# Editing a minibinder against a PemK domain-containing protein

The target was a PemK domain-containing protein from Actinomycetes.

Target sequence: MYASKPRPAVIVQDDLFDSTLSVVVAPITSQLIDAPLLRIRIPCDRDSISGLERDSDVMVDKLTAVRRSNVQTRVGRLTSDQLVEVERSLMAFLGLAR

Starting binder: MSRGETELIAKIDPGDPANSFLAKTPMRIQFDSRRLRREATSEEEKAEAWRQFQEGLAFYQSLERELLP

Modelled complex:
Amino acid sequence: MYASKPRPAVIVQDDLFDSTLSVVVAPITSQLIDAPLLRIRIPCDRDSISGLERDSDVMVDKLTAVRRSNVQTRVGRLTSDQLVEVERSLMAFLGLAR
Amino acid sequence: MSRGETELIAKIDPGDPANSFLAKTPMRIQFDSRRLRREATSEEEKAEAWRQFQEGLAFYQSLERELLP
């Protein structure tokens, strides 16, 4: 329950927040579901830059702030298109869509 | 554009409990600041957008001190 392995997440907080105690992340899971309003699919194919070993979802509805000391190794990145989709879903989830 | 921490995928140690309520505040500040900077058409408007970001950041840092263990 308390102890588990480090899990992947995408950092969604701007670098302008470099003085905060925490960073905001959207966790990533390989337990895929079809929920396009809340999940952004990250395929794991030959061209992927994510560093993930399996097809995965970014979970926008599980947005959380974690201490900077909990952020471990960088494994990859989103593509620009994937980041656009994550941020669109975040804005909708937070009620900020224009 | 992709040089900062944004868009990076990292492994997160499941140490202290996360705070999902706390996460919403910086995201609101971030997207509001981006919108104001995008909409600014003068140096005065750019300076105002930056000032508002700094006020939001200071507010968020006070919340962090209260809510992060």

Nothing here was measured: all structures and outcomes are computed predictions.

## Trial 1: N19->S

N19->S, in the binder's first helix, left predicted binding about the same. N19 had made a backbone hydrogen bond to target T64, whereas serine only grazed target T64 and A65. Binder A23 and M27 also lost some packing. The bond to T64 apparently contributed little in this pose, and the starting design remained the running best.

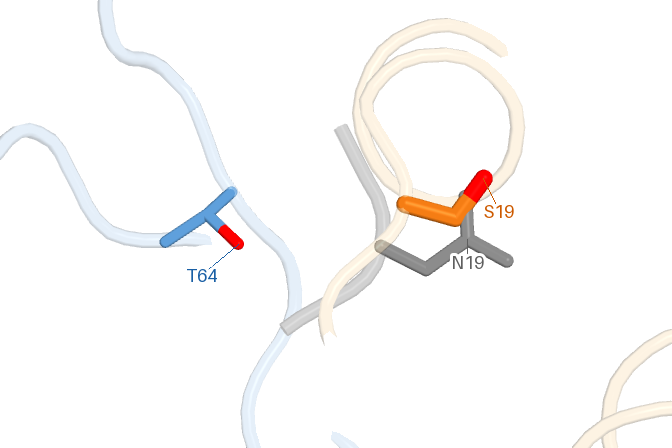
N19->S beside target T64, with the old side chain in gray, the new one in orange and the target in blue. Dashes in these pictures mark polar contacts in a single prediction; the description keeps to bonds found in a majority of the models.

## Trial 2: Y60->N

With Y60->N, in the second helix, predicted binding was far weaker, and the edit was dropped. The tyrosine had rested against target T20 and hydrogen bonded to target S22. Asparagine can form hydrogen bonds too, but it is much shorter and has no ring, so it probably could not do both jobs from this position. The variant could not be placed reliably on the target, so that explanation rests on the old contacts alone.

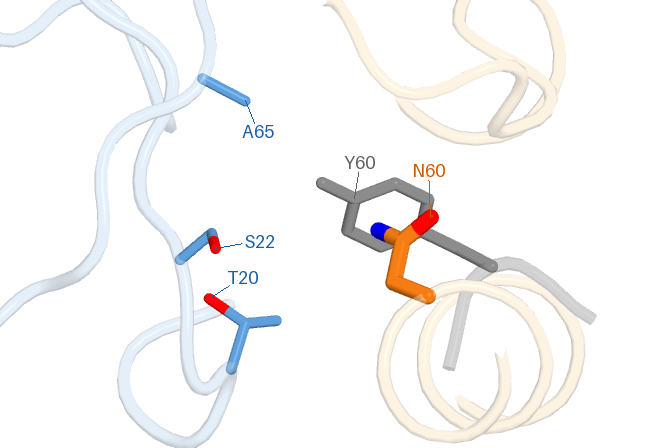
Y60->N, shown with target T20, S22 and A65.

## Trial 3: K11->G

K11->G, in the loop after the binder's strand, made predicted binding far stronger and became the running best. Lysine had lain against target P6, R7, P8 and V75, pairing its backbone with target Q72 and T73. Glycine only brushed target S4 and N70, so its own contacts do not explain the gain.

The pose had shifted, however, and the strand now paired with the target in a register three residues along. Binder L8 took over the site that K11 had held, and binder T6 replaced I9 opposite target V75 and G76. Some earlier contacts of binder E5 and T6 disappeared, while the N-terminus joined the interface, with M1 against target V23 and V71 and R3 against target V12. Glycine is flexible and a poor strand former, so it may have disfavored the old pairing and let a better-fitting one take its place.

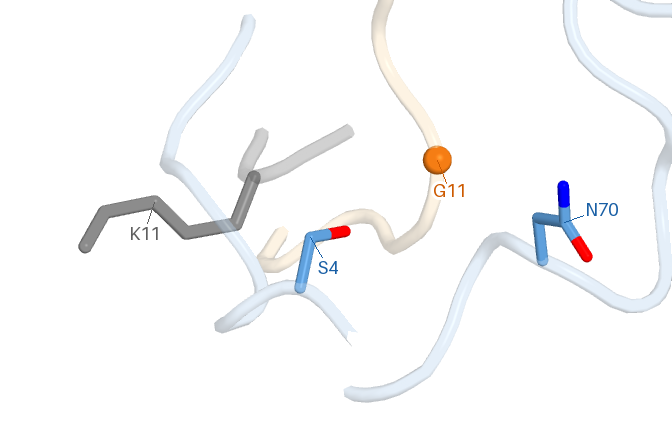
K11->G near target S4 and N70, with the old binder laid onto the new pose.

## Trial 4: L8->Y

Predicted binding became far weaker with L8->Y, in the binder's strand, so leucine stayed. It had fitted against target P8, T73 and V75 while its backbone paired with target Q72 and T73. Tyrosine instead paired with target I11 and lay against target R74 and R77, just where binder position 8 had sat in the starting design. Binder M1 lost its packing as well. The ring was probably too large for the leucine's site, pushing the strand back to its earlier register.

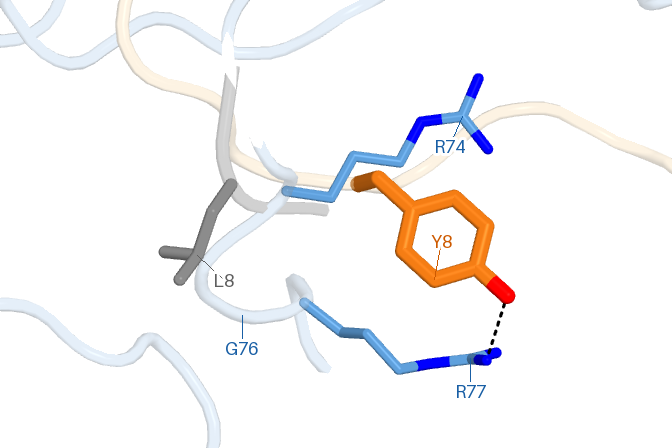
L8->Y with target R74, G76 and R77, the old binder superimposed on the new pose.

## Trial 5: L8->F

L8->F, at the same strand position, also gave far weaker predicted binding and was discarded. Phenylalanine left the leucine's site at target P8, T73 and V75, paired with target I11 and settled against target R74 and R77. The contacts of binder M1 and S2 were lost. Since phenylalanine lacks tyrosine's hydroxyl, the aromatic ring they share is the likelier cause of the shift.

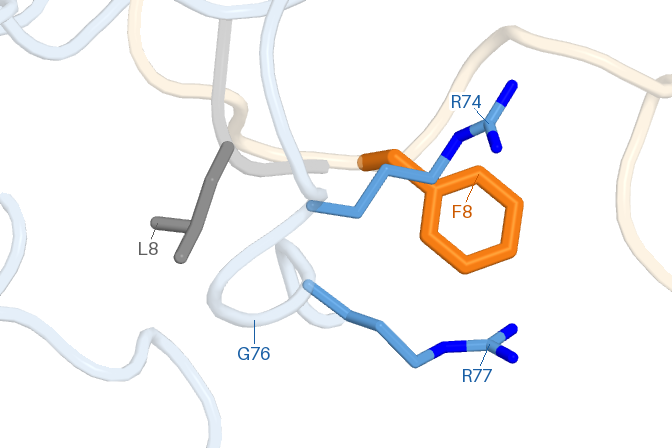
L8->F with target R74, G76 and R77, the old binder overlaid on the new pose.

## Trial 6: Q30->K

Q30->K, in the first helix, weakened predicted binding sharply and was not kept. Glutamine had hydrogen bonded to the backbone of target V12 and D14 and to the D14 side chain, while touching target Q13 and F17. Lysine stayed against D14 and formed a salt bridge with target E87, but those hydrogen bonds vanished, as did the bridge from binder R3 to target D14. An amide both donates and accepts hydrogen bonds, whereas lysine only donates, which probably made it a poor partner for this stretch of backbone.

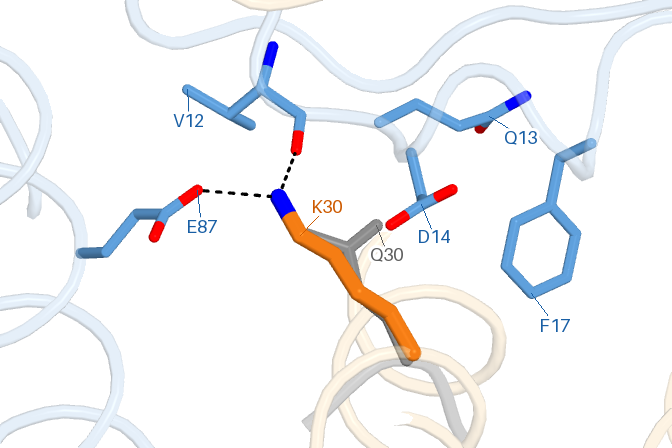
Q30->K among target V12, Q13, D14, F17 and E87.

## Trial 7: A10->L

A10->L, just past the binder's strand, made no appreciable difference to predicted binding. Leucine preserved alanine's backbone hydrogen bonds with target N70 and added packing against target P6, N70 and Q72. This position seems to work through its main chain, and a hydrophobic side chain may gain little from a partly polar surface. The running best kept alanine.

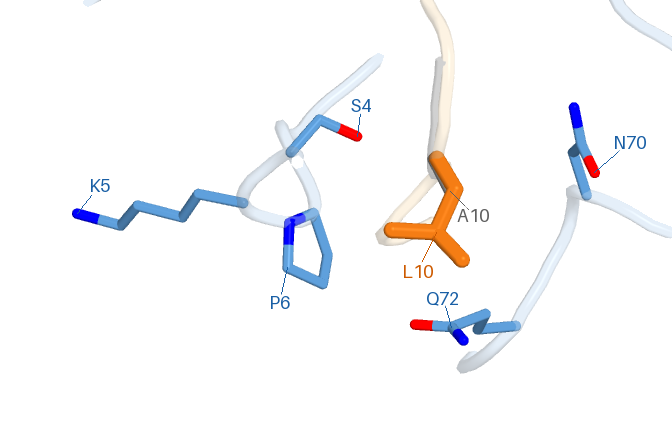
A10->L beside target P6, N70 and Q72.

## Trial 8: R3->N

After R3->N, near the binder's N-terminus, predicted binding was essentially unchanged. Arginine had formed salt bridges with target D14 and E87 and lain along target V12, Q13, D14 and L83. Asparagine gave up the bridges, retained the Q13 contact and a backbone hydrogen bond to target D15, and bonded to the V12 backbone. Either the bridges were worth little or the new bond made up for them. The edit was not carried forward.

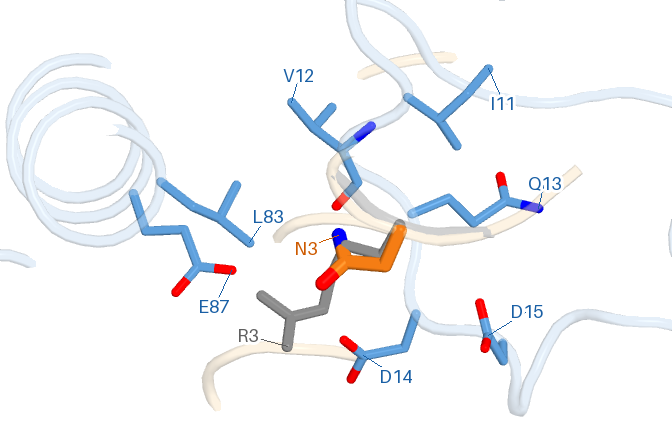
R3->N with target V12, Q13, D14, D15, L83 and E87.

## Trial 9: R3->Y

R3->Y likewise left predicted binding level with the running best, which kept arginine. Tyrosine covered the same target residues, V12, Q13, D14 and L83, held the backbone bond to target D15, and hydrogen bonded to target E87. The side-chain bonds from binder S2 to target D15 and from binder Q30 to target D14 dropped out. A positive charge therefore looked unnecessary at binder position 3.

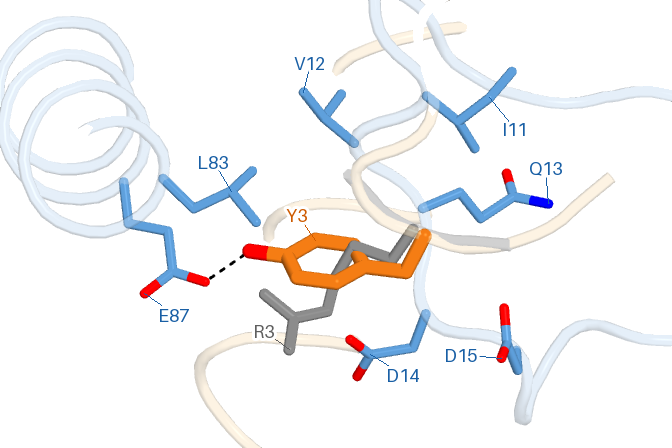
R3->Y alongside target V12, Q13, D14, D15, L83 and E87.

## Trial 10: T6->L

Predicted binding held steady with T6->L, in the binder's strand. Threonine had hydrogen bonded to the backbone of target S50, G76 and R77. Leucine exchanged those bonds for packing in a largely hydrophobic site that included target V10, I28, L52 and L78, and the strand's pairing with target V75 and G76 survived. The added burial may have roughly repaid the lost polar bonds. Threonine was retained.

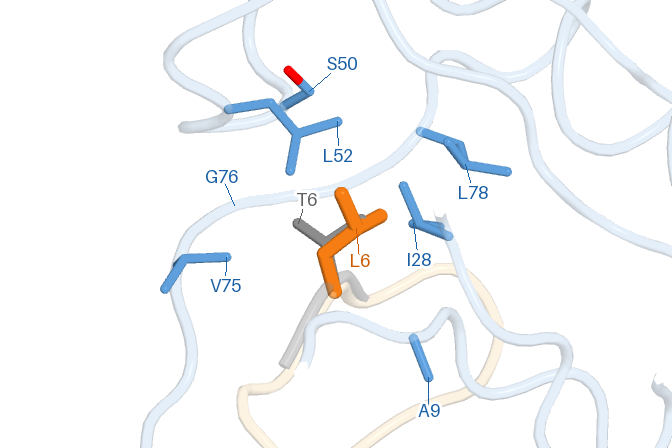
T6->L among target I28, S50, L52, V75, G76 and L78.

## Trial 11: A23->L

A23->L, in the first helix, produced far weaker predicted binding and was set aside. Alanine had sat against target L63, T64 and A65. Leucine touched the same residues and reached target V24 too, but farther along the helix binder K24 lost target F93, and binder F31 lost target L90 and L94. The longer side chain may have kept the helix from seating closely, although the contacts alone do not establish that.

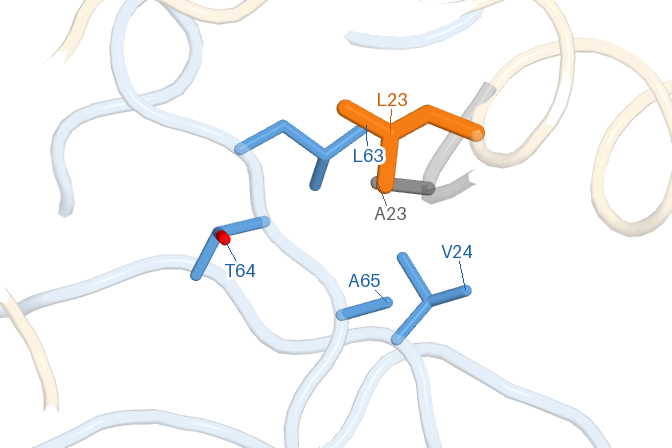
A23->L facing target V24, L63, T64 and A65.

## Trial 12: S2->R

S2->R, in the binder's N-terminal loop, had no real effect on predicted binding, and serine stayed. Its hydrogen bond to target D15 was replaced by a salt bridge and packing with the same residue. Charge pairs near a flexible chain end often bring little, because water competes for both partners, and that may have applied here.

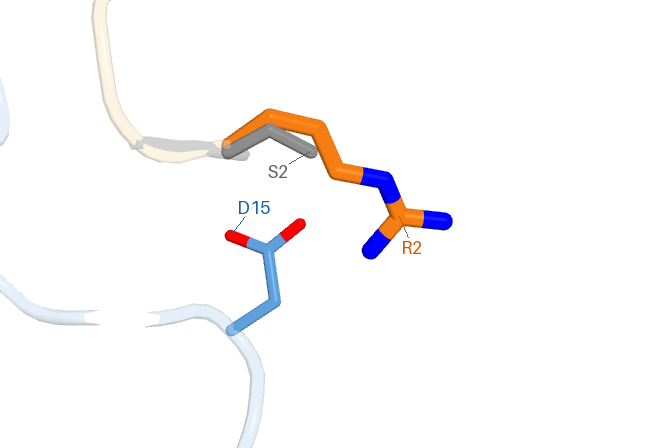
S2->R next to target D15.

## Trial 13: F31->Y

With F31->Y, in the first helix, predicted binding came out about even. Phenylalanine had covered target E87, L90, M91, L94 and L96, a mostly hydrophobic patch. Tyrosine added a hydrogen bond to E87 and kept M91 and L96, but no longer met L90 or L94. The polar gain plausibly offset the lost packing, and the running best did not change.

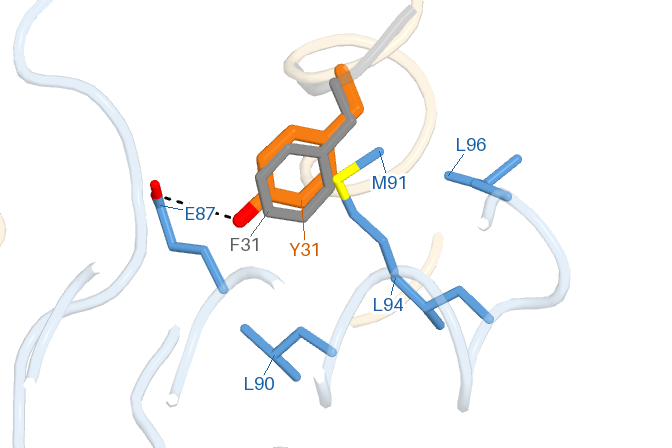
F31->Y with target E87, L90, M91, L94 and L96.

## Trial 14: Q30->R

Q30->R, in the first helix, made predicted binding far weaker and was rejected. Arginine touched target D14 and F17 and formed a salt bridge with D14, yet it lost glutamine's hydrogen bonds to the backbone of target V12 and D14, as lysine had. Binder R3 again lost its bridge to D14, but the R3 edits had shed that bridge without penalty. The missing bonds to the target backbone are thus the more convincing explanation for both Q30 results.

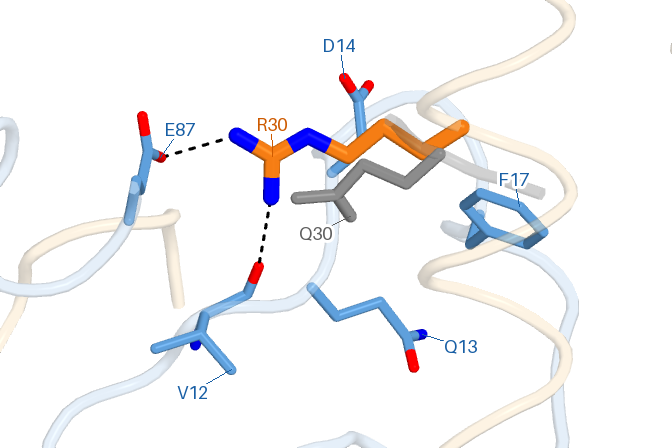
Q30->R amid target V12, Q13, D14, F17 and E87.

## Trial 15: A23->V

Predicted binding hardly moved with A23->V, in the first helix, and alanine was kept. Valine stayed against target L63 and T64 but lost target A65. Binder K24 and F31 lost target F93 and L94 respectively, as with leucine, so those losses alone are unlikely to explain leucine's result. This time F31 held on to target L90. The site appeared to have room for a short branched side chain but not a longer one.

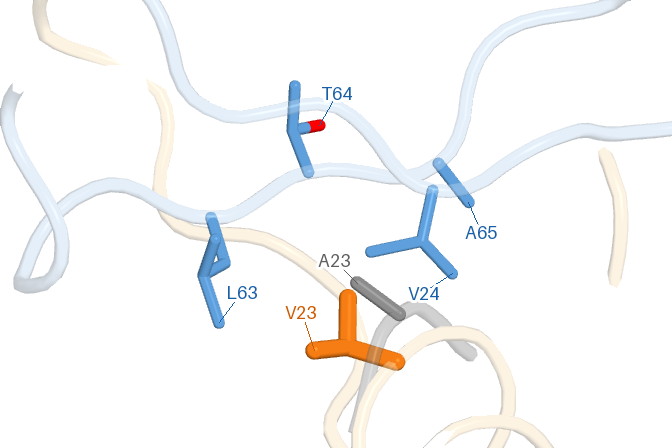
A23->V opposite target V24, L63, T64 and A65.

## Trial 16: E64->G

E64->G, in the second helix, led to far weaker predicted binding and was dropped. Glutamate had lain against target T20 and L21 and hydrogen bonded to the backbone of target L21 and S22 and to the S22 side chain. The variant had no dependable bound structure. Glycine cannot supply those side-chain interactions and also tends to loosen helices, so either effect could have contributed.

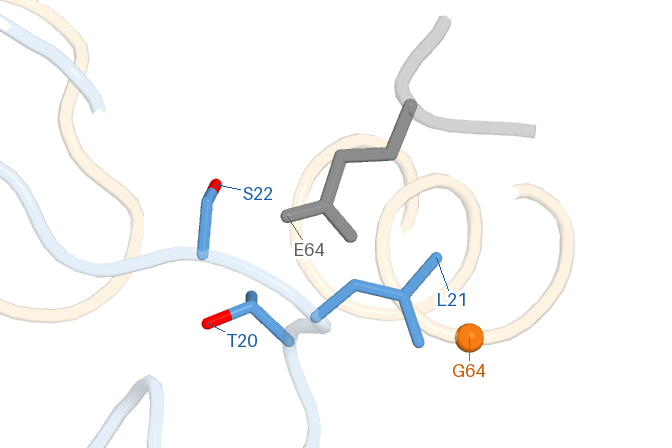
E64->G with target T20, L21 and S22, the variant laid onto the earlier design's pose.

## Trial 17: L57->Y

L57->Y, in the second helix, left predicted binding much as it was. Tyrosine kept leucine's contact with target F17, reached target T20, and hydrogen bonded to target D18 and S19. Meanwhile binder Q61 lost its bond to the S19 side chain. The new bonds may have done little more than replace existing ones to Q61 or water, and the edit was not adopted.

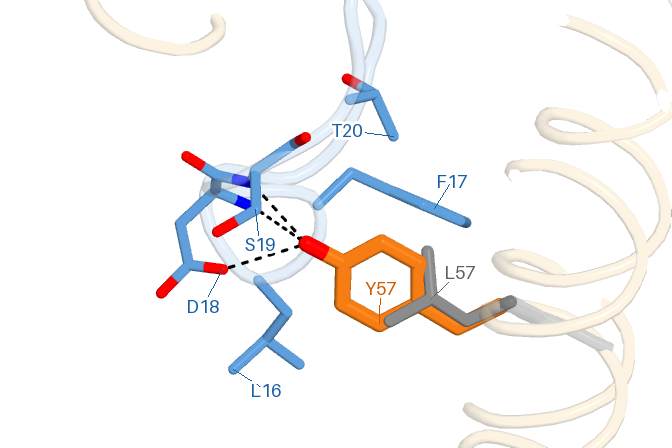
L57->Y along target L16, F17, D18, S19 and T20.

## Trial 18: P26->L

With P26->L, in the first helix, predicted binding was stronger, and this variant became the running best. Proline had touched target F17 and V24, and leucine kept both while extending to target Q13. Binder M27 gained target L63, and binder N19 paired with the backbone of target A65, though that pairing had also appeared in variants that were no better. Binder W50 lost target L16, and binder Q30 lost its bond to the side chain of target D14.

Leucine probably filled the space more fully. It also restores the backbone NH that proline lacks, which may have steadied the helix, and this trial cannot separate the two effects.

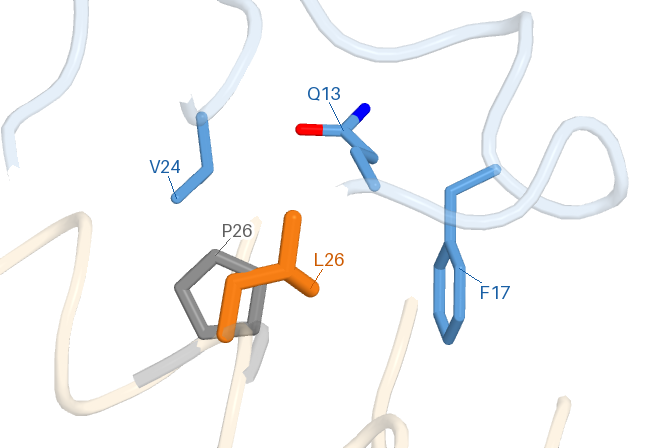
P26->L beside target Q13, F17 and V24.

## Trial 19: R3->K

R3->K, near the binder's N-terminus, gave about the same predicted binding as the new running best and was not kept. Lysine reproduced arginine's packing, its salt bridges with target D14 and E87, and its backbone bond to target D15. That backbone bond was present with every residue tried here, which may help explain the position's tolerance.

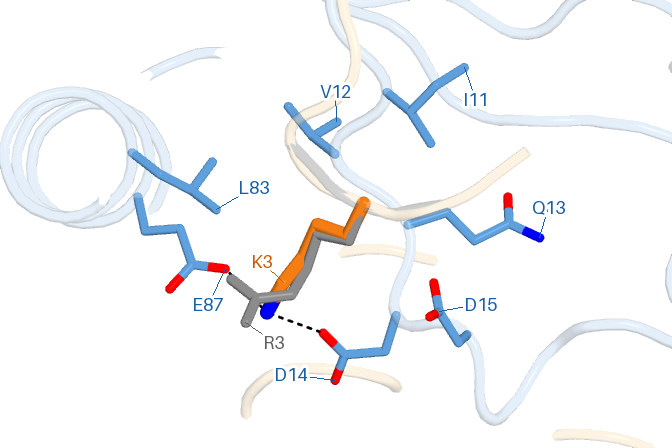
R3->K near target V12, Q13, D14, D15, L83 and E87.

## The final design and what the predictions favor

The best design overall carried K11->G + P26->L, and its predicted binding was far stronger than that of the starting binder.

Final binder: MSRGETELIAGIDPGDPANSFLAKTLMRIQFDSRRLRREATSEEEKAEAWRQFQEGLAFYQSLERELLP

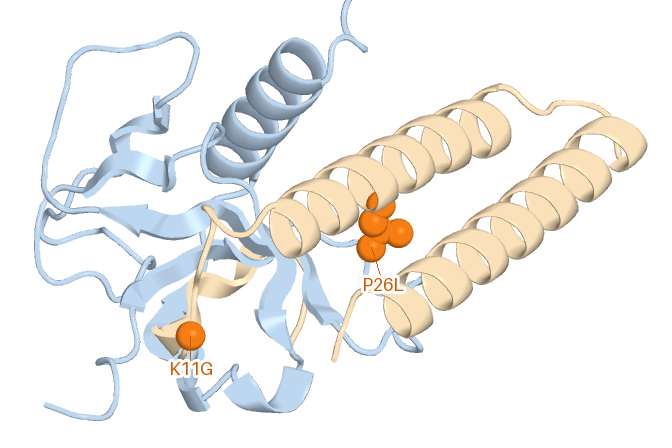
The whole final complex, with the target in pale blue, the binder in pale orange and the side chains that differ from the start as orange spheres.

The predictions favored a binder strand paired with the target's backbone in the register that put binder L8 against target P8, T73 and V75. Glycine at binder position 11 brought that register about, and aromatic residues at position 8 undid it.

On the binder's first helix, they favored a small residue at position 23 (alanine or valine, but not leucine), leucine over proline at 26 against target F17 and V24, and glutamine at 30 to bond with the backbone of target V12 and D14. Lysine and arginine were poor substitutes for that glutamine despite their salt bridges. Either phenylalanine or tyrosine served at 31, beside target M91 and L96.

On the second helix, they favored keeping Y60 and E64, whose side chains were long enough to cover target T20 and hydrogen bond to target S22. Shortening either was very costly. Binder positions 2, 3, 6, 10, 19 and 57 tolerated the edits tried, but extra packing or charge pairs there brought no predicted gain. Strand register, a close fit for the first helix and hydrogen bonds to the target's V12 to S22 segment appeared to matter most.